The target is a DUF5130 domain-containing protein from Actinomycetota.

Target sequence: MASGDLTPAQQAELHRLLLHAEEQSGLTFSVYIGAWSDGRMGAEELLARLPDPDRSVLVAVDPDRRALEIVTGRLARIPLDDHACGLAVLSMTSSFVADDLMGGLRDGLGILADHGRRMRVYHVDQV

Starting binder sequence: MSRREARRELEELKRRLEELGGQFVYKALGARDPISYPIPPENPSPEQLRLYRRFMRVLEEYRAA

Backbone model:
């Protein structure tokens, strides 16, 4: 069941956030907005079906149930470990409690992009 | 097919797939435009598979345009 269609303006902002996160990190980001089954396990199953799941990050949000999961593929979890994901979850939850979906996505994706960028800096072009 | 025509067809195909239970993610697939991306269906009916394959074909054309 698809729910929570974004307005055209929200879609444009989300696209910019996702593009920025990919450019910063070299990881693939996907955002699912709607209902899903089985909590974290279900979100992991969604991630596994996406292309290139090892380098993928899925942010799954159900605004109606106030559910949030951030799941990472095998390679993505190296820079985006439990600590980094936990910071993003904390920030996003604060915004979602205030009924600010786009604020939460903006903050959470920003945190994830920043941590992914730090991995790239360690491995590319350090003097 | 023009980029605008492909975009309209992708939106129509999204609605049809969602009516059959399809799920979509938001993904940055192109530099300039937001695109919903279908999560590959599990055990699709023939109609779901046909629509999914058409979506992916039109998406390839959209990205190449």
């Amino acid at each position: 069941m698809a729910s929570g269609d974004l307005t055209p303006a929200q879609q444009a902002e989300l696209h910019r956030l996702l593009l920025h996160a990919e450019e910063q990190s070299g990881l693939t980001f996907s955002v699912y907005i709607g209902a899903w089954s089985d909590g974290r396990m279900g979100a992991e199953e969604l991630l596994a079906r996406l292309p290139d799941p090892d380098r993928s990050v899925l942010v799954a949000v159900d605004p109606d149930r106030r559910a949030l999961e951030i799941v990472t593929g095998r390679l993505a979890r190296i820079p985006l470990d439990d600590h980094a994901c936990g910071l993003a979850v904390l920030s996003m939850t604060s915004s979602f409690v205030a009924d600010d979906l786009m604020g939460g996505l903006r903050d959470g994706l920003g945190i994830l992009a920043d941590h992914g960028r730090r991995m790239r800096v360690y491995h590319v072009d350090q003097v | 097919m023009s980029r605008r025509e492909a975009r309209r067809e992708l939106e129509e195909l999204k609605r049809r797939l969602e009516e059959l239970g399809g799920q979509f993610v938001y993904k940055a697939l192109g530099a300039r435009d937001p695109i919903s991306y279908p999560i590959p269906p599990e055990n699709p009916s023939p109609e779901q598979l046909r629509l999914y394959r058409r979506f992916m074909r039109v998406l390839e054309e959209y990205r190449a345009a």

Every structure and every verdict on binding here comes from computation, not measurement.

Round 1 made three loop edits to the binder: A28E, P40F and E42P. Ala28 had rested against the target's Leu18 and Leu19. Pro40 and Glu42 had both held the target's Arg49, through a backbone hydrogen bond and a salt bridge respectively. The trio seemed to hurt predicted binding badly, and the variant could not be placed reliably on the target. A charge pushed against leucines and the disturbance around Arg49 were both plausible causes.

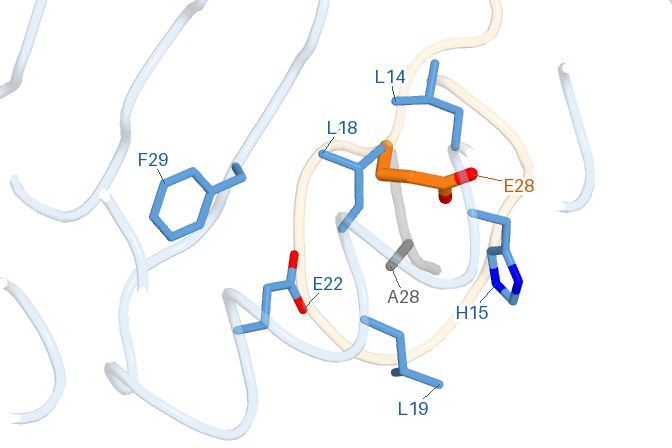
A28E, laid onto the earlier pose near the target's Leu18 and Leu19, with the old side chain gray, the new one orange and target residues blue. Dashes in these pictures mark polar contacts in a single prediction; the text counts only contacts that most of the models share.

Round 2 tried F24Y in the binder's first strand, where Phe24 only grazed the target's Tyr32. Modelled in complex, the variant was a far weaker binder than the baseline, still the starting design. Tyr24 made the same faint contact, while the binder's Gln23 stopped leaning on Tyr32. Perhaps the added hydroxyl upset the binder's own packing.

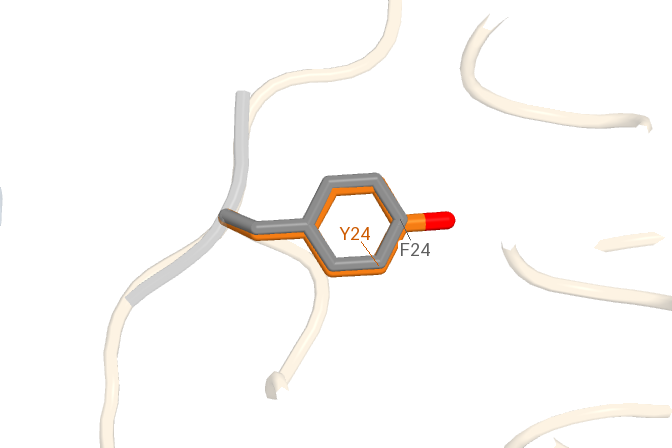
F24Y, with no target residue near enough to draw.

Round 3 combined E18Q, S36F and E42D. The binder's helical Glu18 had sat near a like charge, the target's Asp5. Ser36, in the second strand, had no lasting target contact, and Glu42 had its salt bridge to Arg49. Together the edits improved predicted binding, and all three entered the baseline.

Gln18 and Asp42 only brushed Asp5 and Arg49 respectively, and Phe36 stayed clear of the target. Elsewhere, the binder's Lys14 gained a salt bridge to Asp5, and its Tyr26 a hydrogen bond to the backbone of the target's Leu6. Relief of charge repulsion may have helped, though no edit was tested alone.

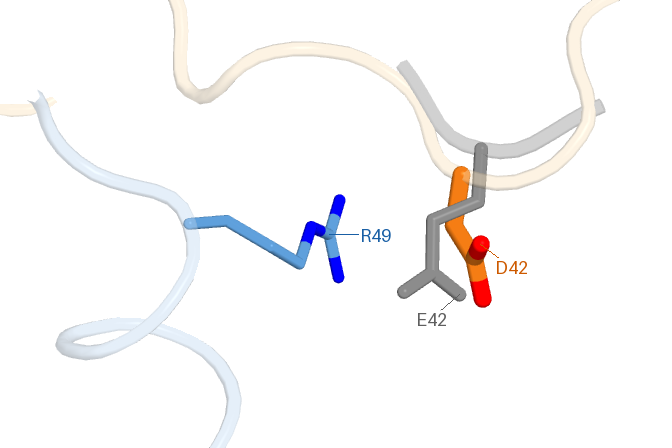
E42D beside the target's Arg49.

Round 4 brought Y26F, G30V and R32I. Besides bonding to Leu6, the binder's Tyr26 had nestled among the target's Leu6, Gln11, Leu14 and Ile33 and paired backbones with Val31. In the following loop, Gly30 and Arg32 had skimmed the target's Leu19 and His15 respectively. Under these edits, predicted affinity fell sharply.

Phe26 lost the Leu6 hydrogen bond and the Gln11 contact, and the binder's Lys14 lost its salt bridge. Val30 made a backbone hydrogen bond to His15, which Ile32 hardly reached. Branched valine may have strained a loop suited to flexible glycine, but the blame could not be assigned.

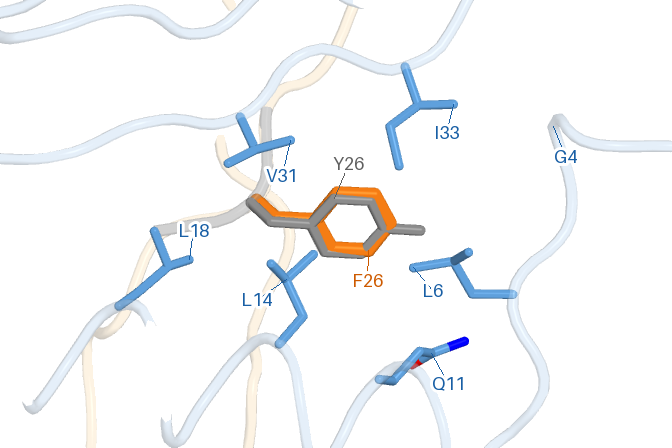
Y26F among the target's Leu6, Gln11, Leu14, Val31 and Ile33.

Round 5 tested V25D, A31S and P34L. The binder's Val25 had lain across the target's strand at Ser30, Val31 and Tyr32. In the loop, Ala31's backbone had hydrogen-bonded to the target's His15, and Pro34 had touched Gln11 and His15. The set appeared very damaging to predicted binding, and no trustworthy complex emerged. Aspartate was a natural suspect, being a poor strand former and costly to bury, though either loop edit could have contributed.

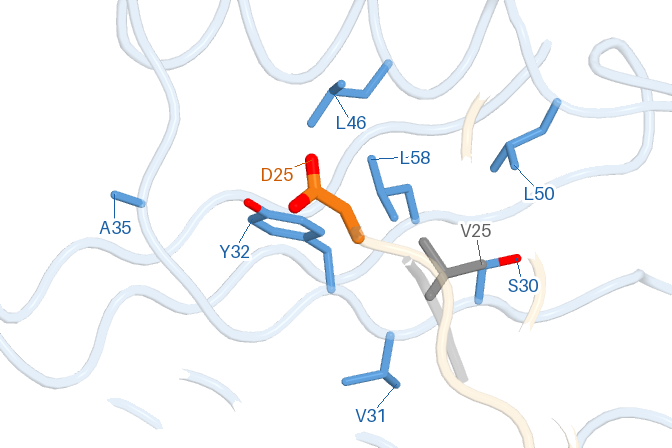
V25D, laid onto the earlier pose by the target's Ser30, Val31 and Tyr32.

Round 6 made K27L, R32L and Y37G. The binder's Lys27 had lain against the target's Ser30 and hydrogen-bonded to it, Arg32 had grazed His15, and Tyr37 had covered the target's Pro51. The modelled variant was a much weaker binder, with no dependable placement. Glycine removed an aromatic ring and may also have loosened the second strand, but its effect could not be separated from the others.

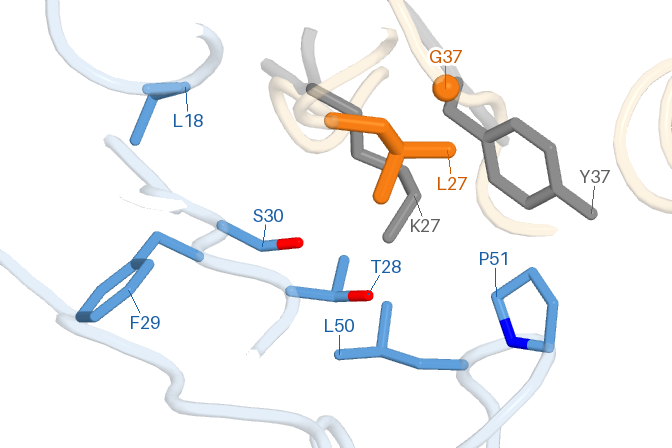
K27L and Y37G near the target's Ser30, Leu50 and Pro51.

Round 7 changed only the binder's Lys27, that partner of the target's Ser30, with K27A. Relative to the baseline, this reduced predicted binding. Ala27 still touched Ser30 but could not form the hydrogen bond. The binder's Arg7 gained a hydrogen bond to the target's Gln11, while Tyr37 slipped off Pro51 and Pro40 no longer pressed against Arg49. The lysine may have helped seat that whole side of the binder.

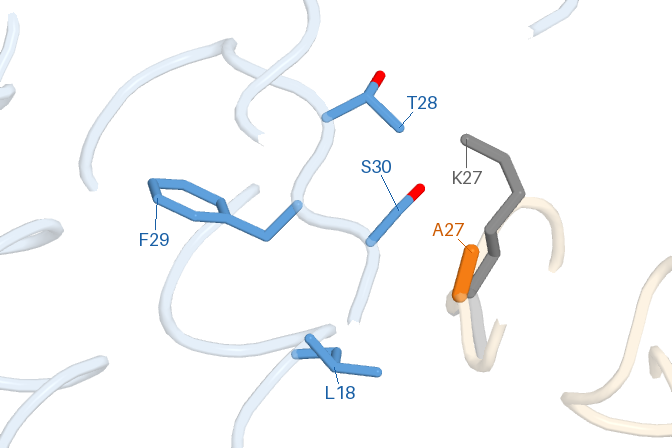
K27A beside the target's Thr28, Phe29 and Ser30.

Round 8 tried V25E, replacing the binder's valine that lay over the target's Ser30, Val31 and Tyr32. Predicted affinity dropped steeply, and the model found no convincing way to dock the variant. As with aspartate in round 5, the likely trouble was a charge forced into a sheltered, largely hydrophobic spot where the strands met. This time the one edit was enough.

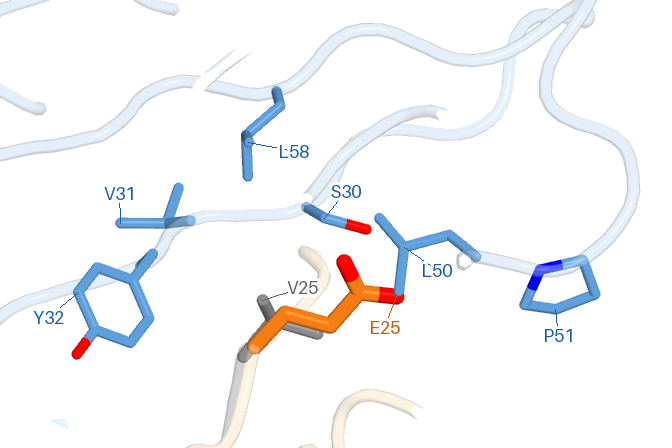
V25E, laid onto the earlier pose near the target's Ser30, Val31, Tyr32 and Leu50.

Round 9 introduced A31P in the binder's loop, where Ala31's backbone had hydrogen-bonded to the target's His15. The edit seemed to help predicted binding and joined the baseline. Pro31 gave up that bond and settled against the target's Leu19. Its ring probably supplied a useful hydrophobic contact while stiffening the loop along the target's helix.

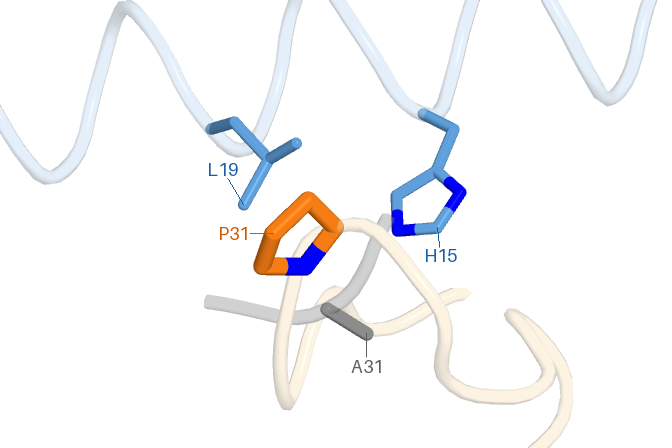
A31P beside the target's His15 and Leu19.

Round 10 tested Y26F on its own. The binder's Tyr26 still sat among the target's Leu6, Gln11, Leu14 and Ile33, hydrogen-bonded to the Leu6 backbone. In the modelled complex the variant was seemingly no different as a binder, and the baseline kept tyrosine.

Phe26 lost that bond but retained those neighbors and the backbone pairing with Val31, which its side chain now touched too. The ring apparently mattered more than the hydroxyl. That cast suspicion on G30V or R32I in round 4, although the baseline had since changed.

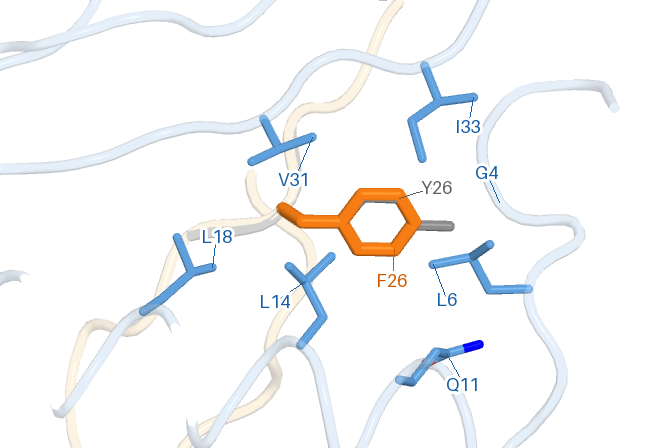
Y26F surrounded by the target's Leu6, Gln11, Leu14, Val31 and Ile33.

Round 11 returned to F24Y, now with Pro31 in the binder and Phe24 still at the fringe of the target's Tyr32. Its effect was to reduce predicted binding, though less drastically than in round 2. Tyr24 remained marginal to the interface, yet Pro31 lost contact with the target's Leu19. This again suggested an indirect effect through the binder's shape.

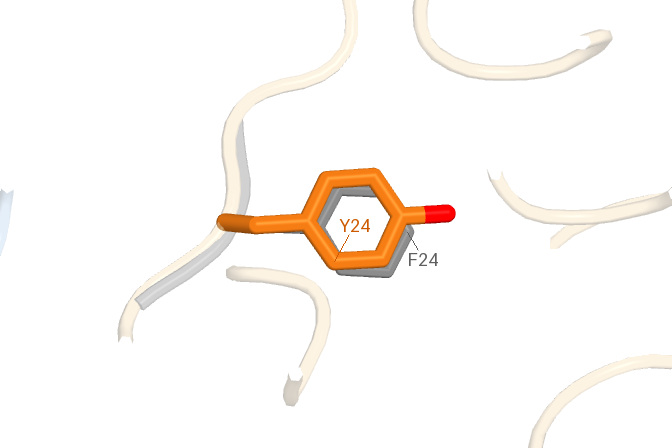
F24Y, with no target residue within drawing range.

Round 12 made E19L in the binder's first helix, where Glu19 had no consistent contact with the target. Predicted affinity stayed about level, and the edit was not kept. Leu19 found no steady partner either, so the position was probably too far outside the interface for its charge to count.

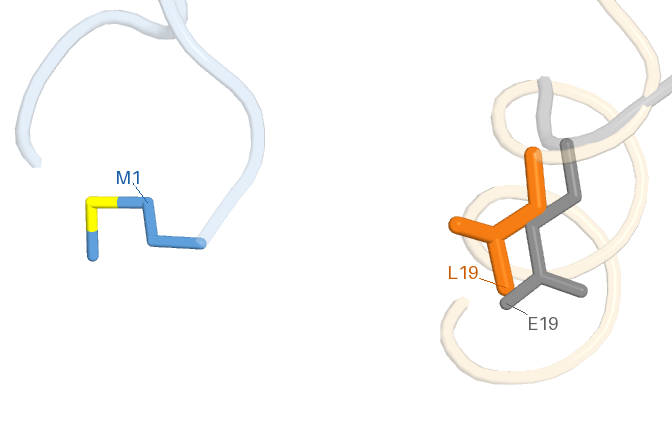
E19L with the target's Met1.

Round 13 combined Y26L, K27E and P31S. The binder's Tyr26 had filled its niche by the target's Leu6 and Leu14, and Pro31 had rested on Leu19. In this baseline, Lys27 only skirted the target's Leu18, Thr28, Phe29, Ser30 and Pro51. The combination seemed to harm predicted binding severely, leaving the docking uncertain. The lost aromatic ring, the reversed charge and the more flexible loop could each have played a part.

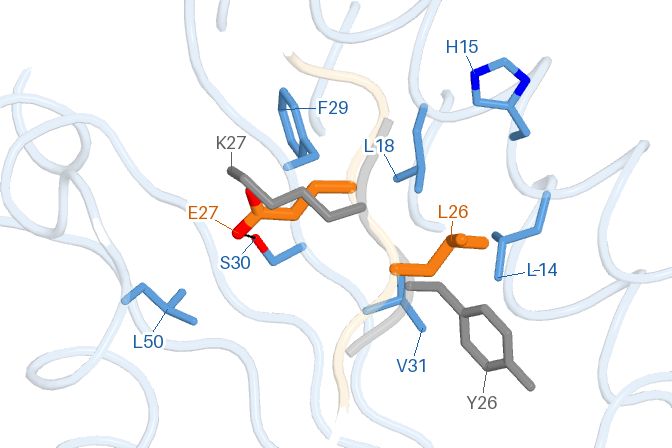
Y26L and K27E near the target's Leu14, Leu18, Ser30 and Val31.

Round 14 applied F24Y, Y26V and G30V. The binder's Phe24 had brushed the target's Tyr32, Tyr26 had occupied the niche by Leu6 and Leu14, and Gly30 had made a backbone hydrogen bond to His15. The variant was modelled as a far weaker binder, without a credible position on the target. F24Y had already been unfavorable alone. Valine was probably also too small to replace the ring at 26 and awkward in the loop at 30.

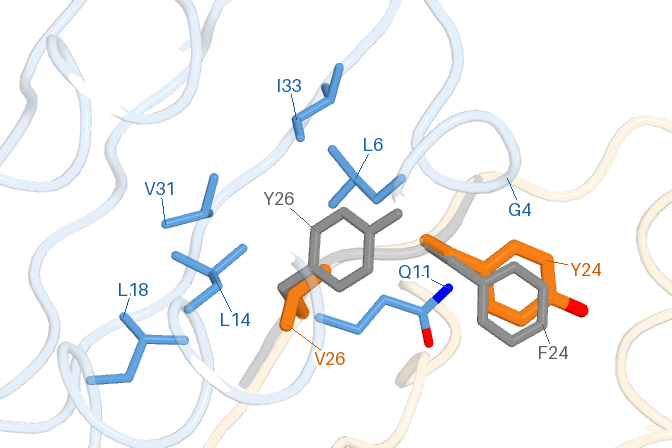
Y26V and F24Y, with the target's Leu6, Gln11, Leu14 and Ile33.

Round 15 tried I35L. The binder's Ile35, a loop residue, had fitted against the target's helix at Gln11, Leu14, His15 and Leu18. This swap of isomers greatly reduced predicted binding. Leu35 kept the other contacts but lost Leu18, while the binder's Ala28 also came off Leu18 and Pro31 off Leu19. Isoleucine branches closer to the backbone, and that shape may have held the whole loop against the helix.

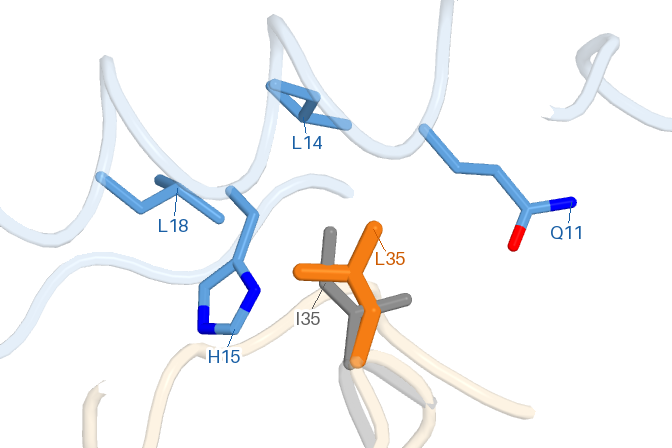
I35L against the target's Gln11, Leu14, His15 and Leu18.

Round 16 made F24R, at the binder's phenylalanine that scarcely met the target's Tyr32. Predicted affinity plunged, and the variant had no reliable docked position. So faint a contact could not explain this. Taken with the tyrosine results, it suggested that the binder needed a nonpolar ring here to support its own fold.

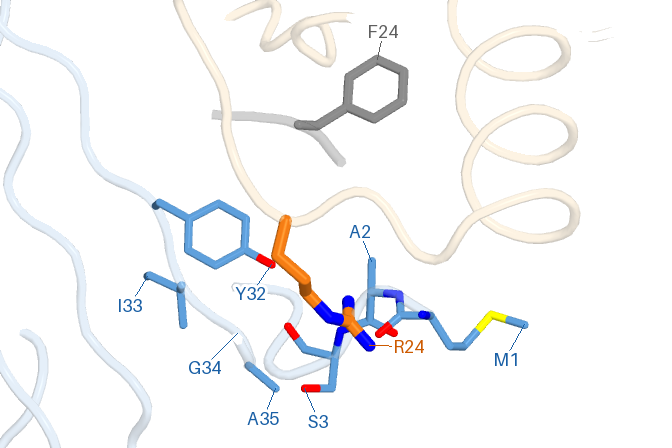
F24R, laid onto the earlier pose near the target's Tyr32, Ile33 and Gly34.

Round 17 isolated K27E, where the binder's Lys27 had lightly touched the target's Ser30 and its surroundings. The edit seemed to hurt predicted binding greatly. Glu27 lay against Ser30 and hydrogen-bonded to it, but the binder's Pro31, Tyr37 and Ile39 lost their contacts with the target's Leu19, Pro51 and Tyr32 respectively. A bond to Ser30 was evidently not enough. As with alanine, contacts failed elsewhere, hinting that lysine's length or charge helped position the binder.

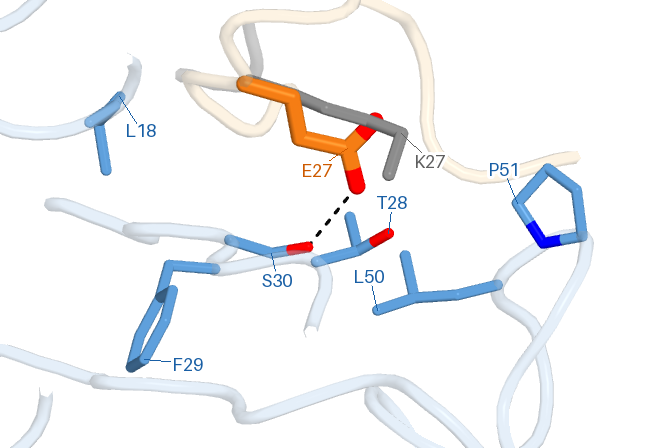
K27E beside the target's Thr28, Phe29, Ser30 and Pro51.

The best design was the round 9 baseline, carrying E18Q, A31P, S36F and E42D. It was predicted to bind far better than the start, with a confidently modelled interface.

Final binder sequence: MSRREARRELEELKRRLQELGGQFVYKALGPRDPIFYPIPPDNPSPEQLRLYRRFMRVLEEYRAA

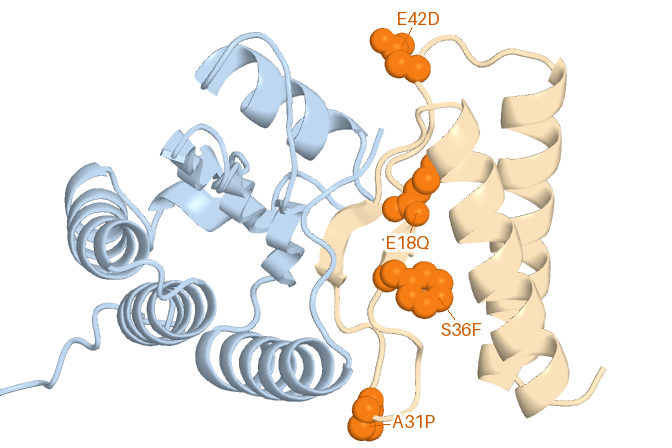
The final complex, with the target pale blue, the binder pale orange and the side chains that differ from the start as orange spheres.

For this target, the predictions favor a binder strand that pairs with the backbone of the target's Val31. That strand wants a compact hydrophobic residue such as valine at 25, facing the target's Ser30, Val31, Tyr32 and Leu50. At 26 it wants an aromatic ring, tyrosine or phenylalanine, between the target's Leu6, Gln11, Leu14 and Ile33. Phe24 and Lys27 are best kept despite their light contacts.

Against the target's helix, the predictions favor a closely fitted loop: proline at 31 on Leu19, and isoleucine at 35 reaching Leu18. The best design also kept Ala28 on those leucines and Gly30 bonded to His15. Its Gln23 and Ile39 met the target's Tyr32, Tyr37 covered Pro51, and Ile39 and Pro40 held Arg49, though none of these binder residues was edited alone.

The predictions argue against acidic side chains at binder positions 25 and 27, alanine at 27, tyrosine or arginine at 24, and even leucine at 35. With less certainty, since the evidence came from combined edits, they also discourage valine at 30, nonaromatic residues at 26, and a negative charge near the target's Asp5.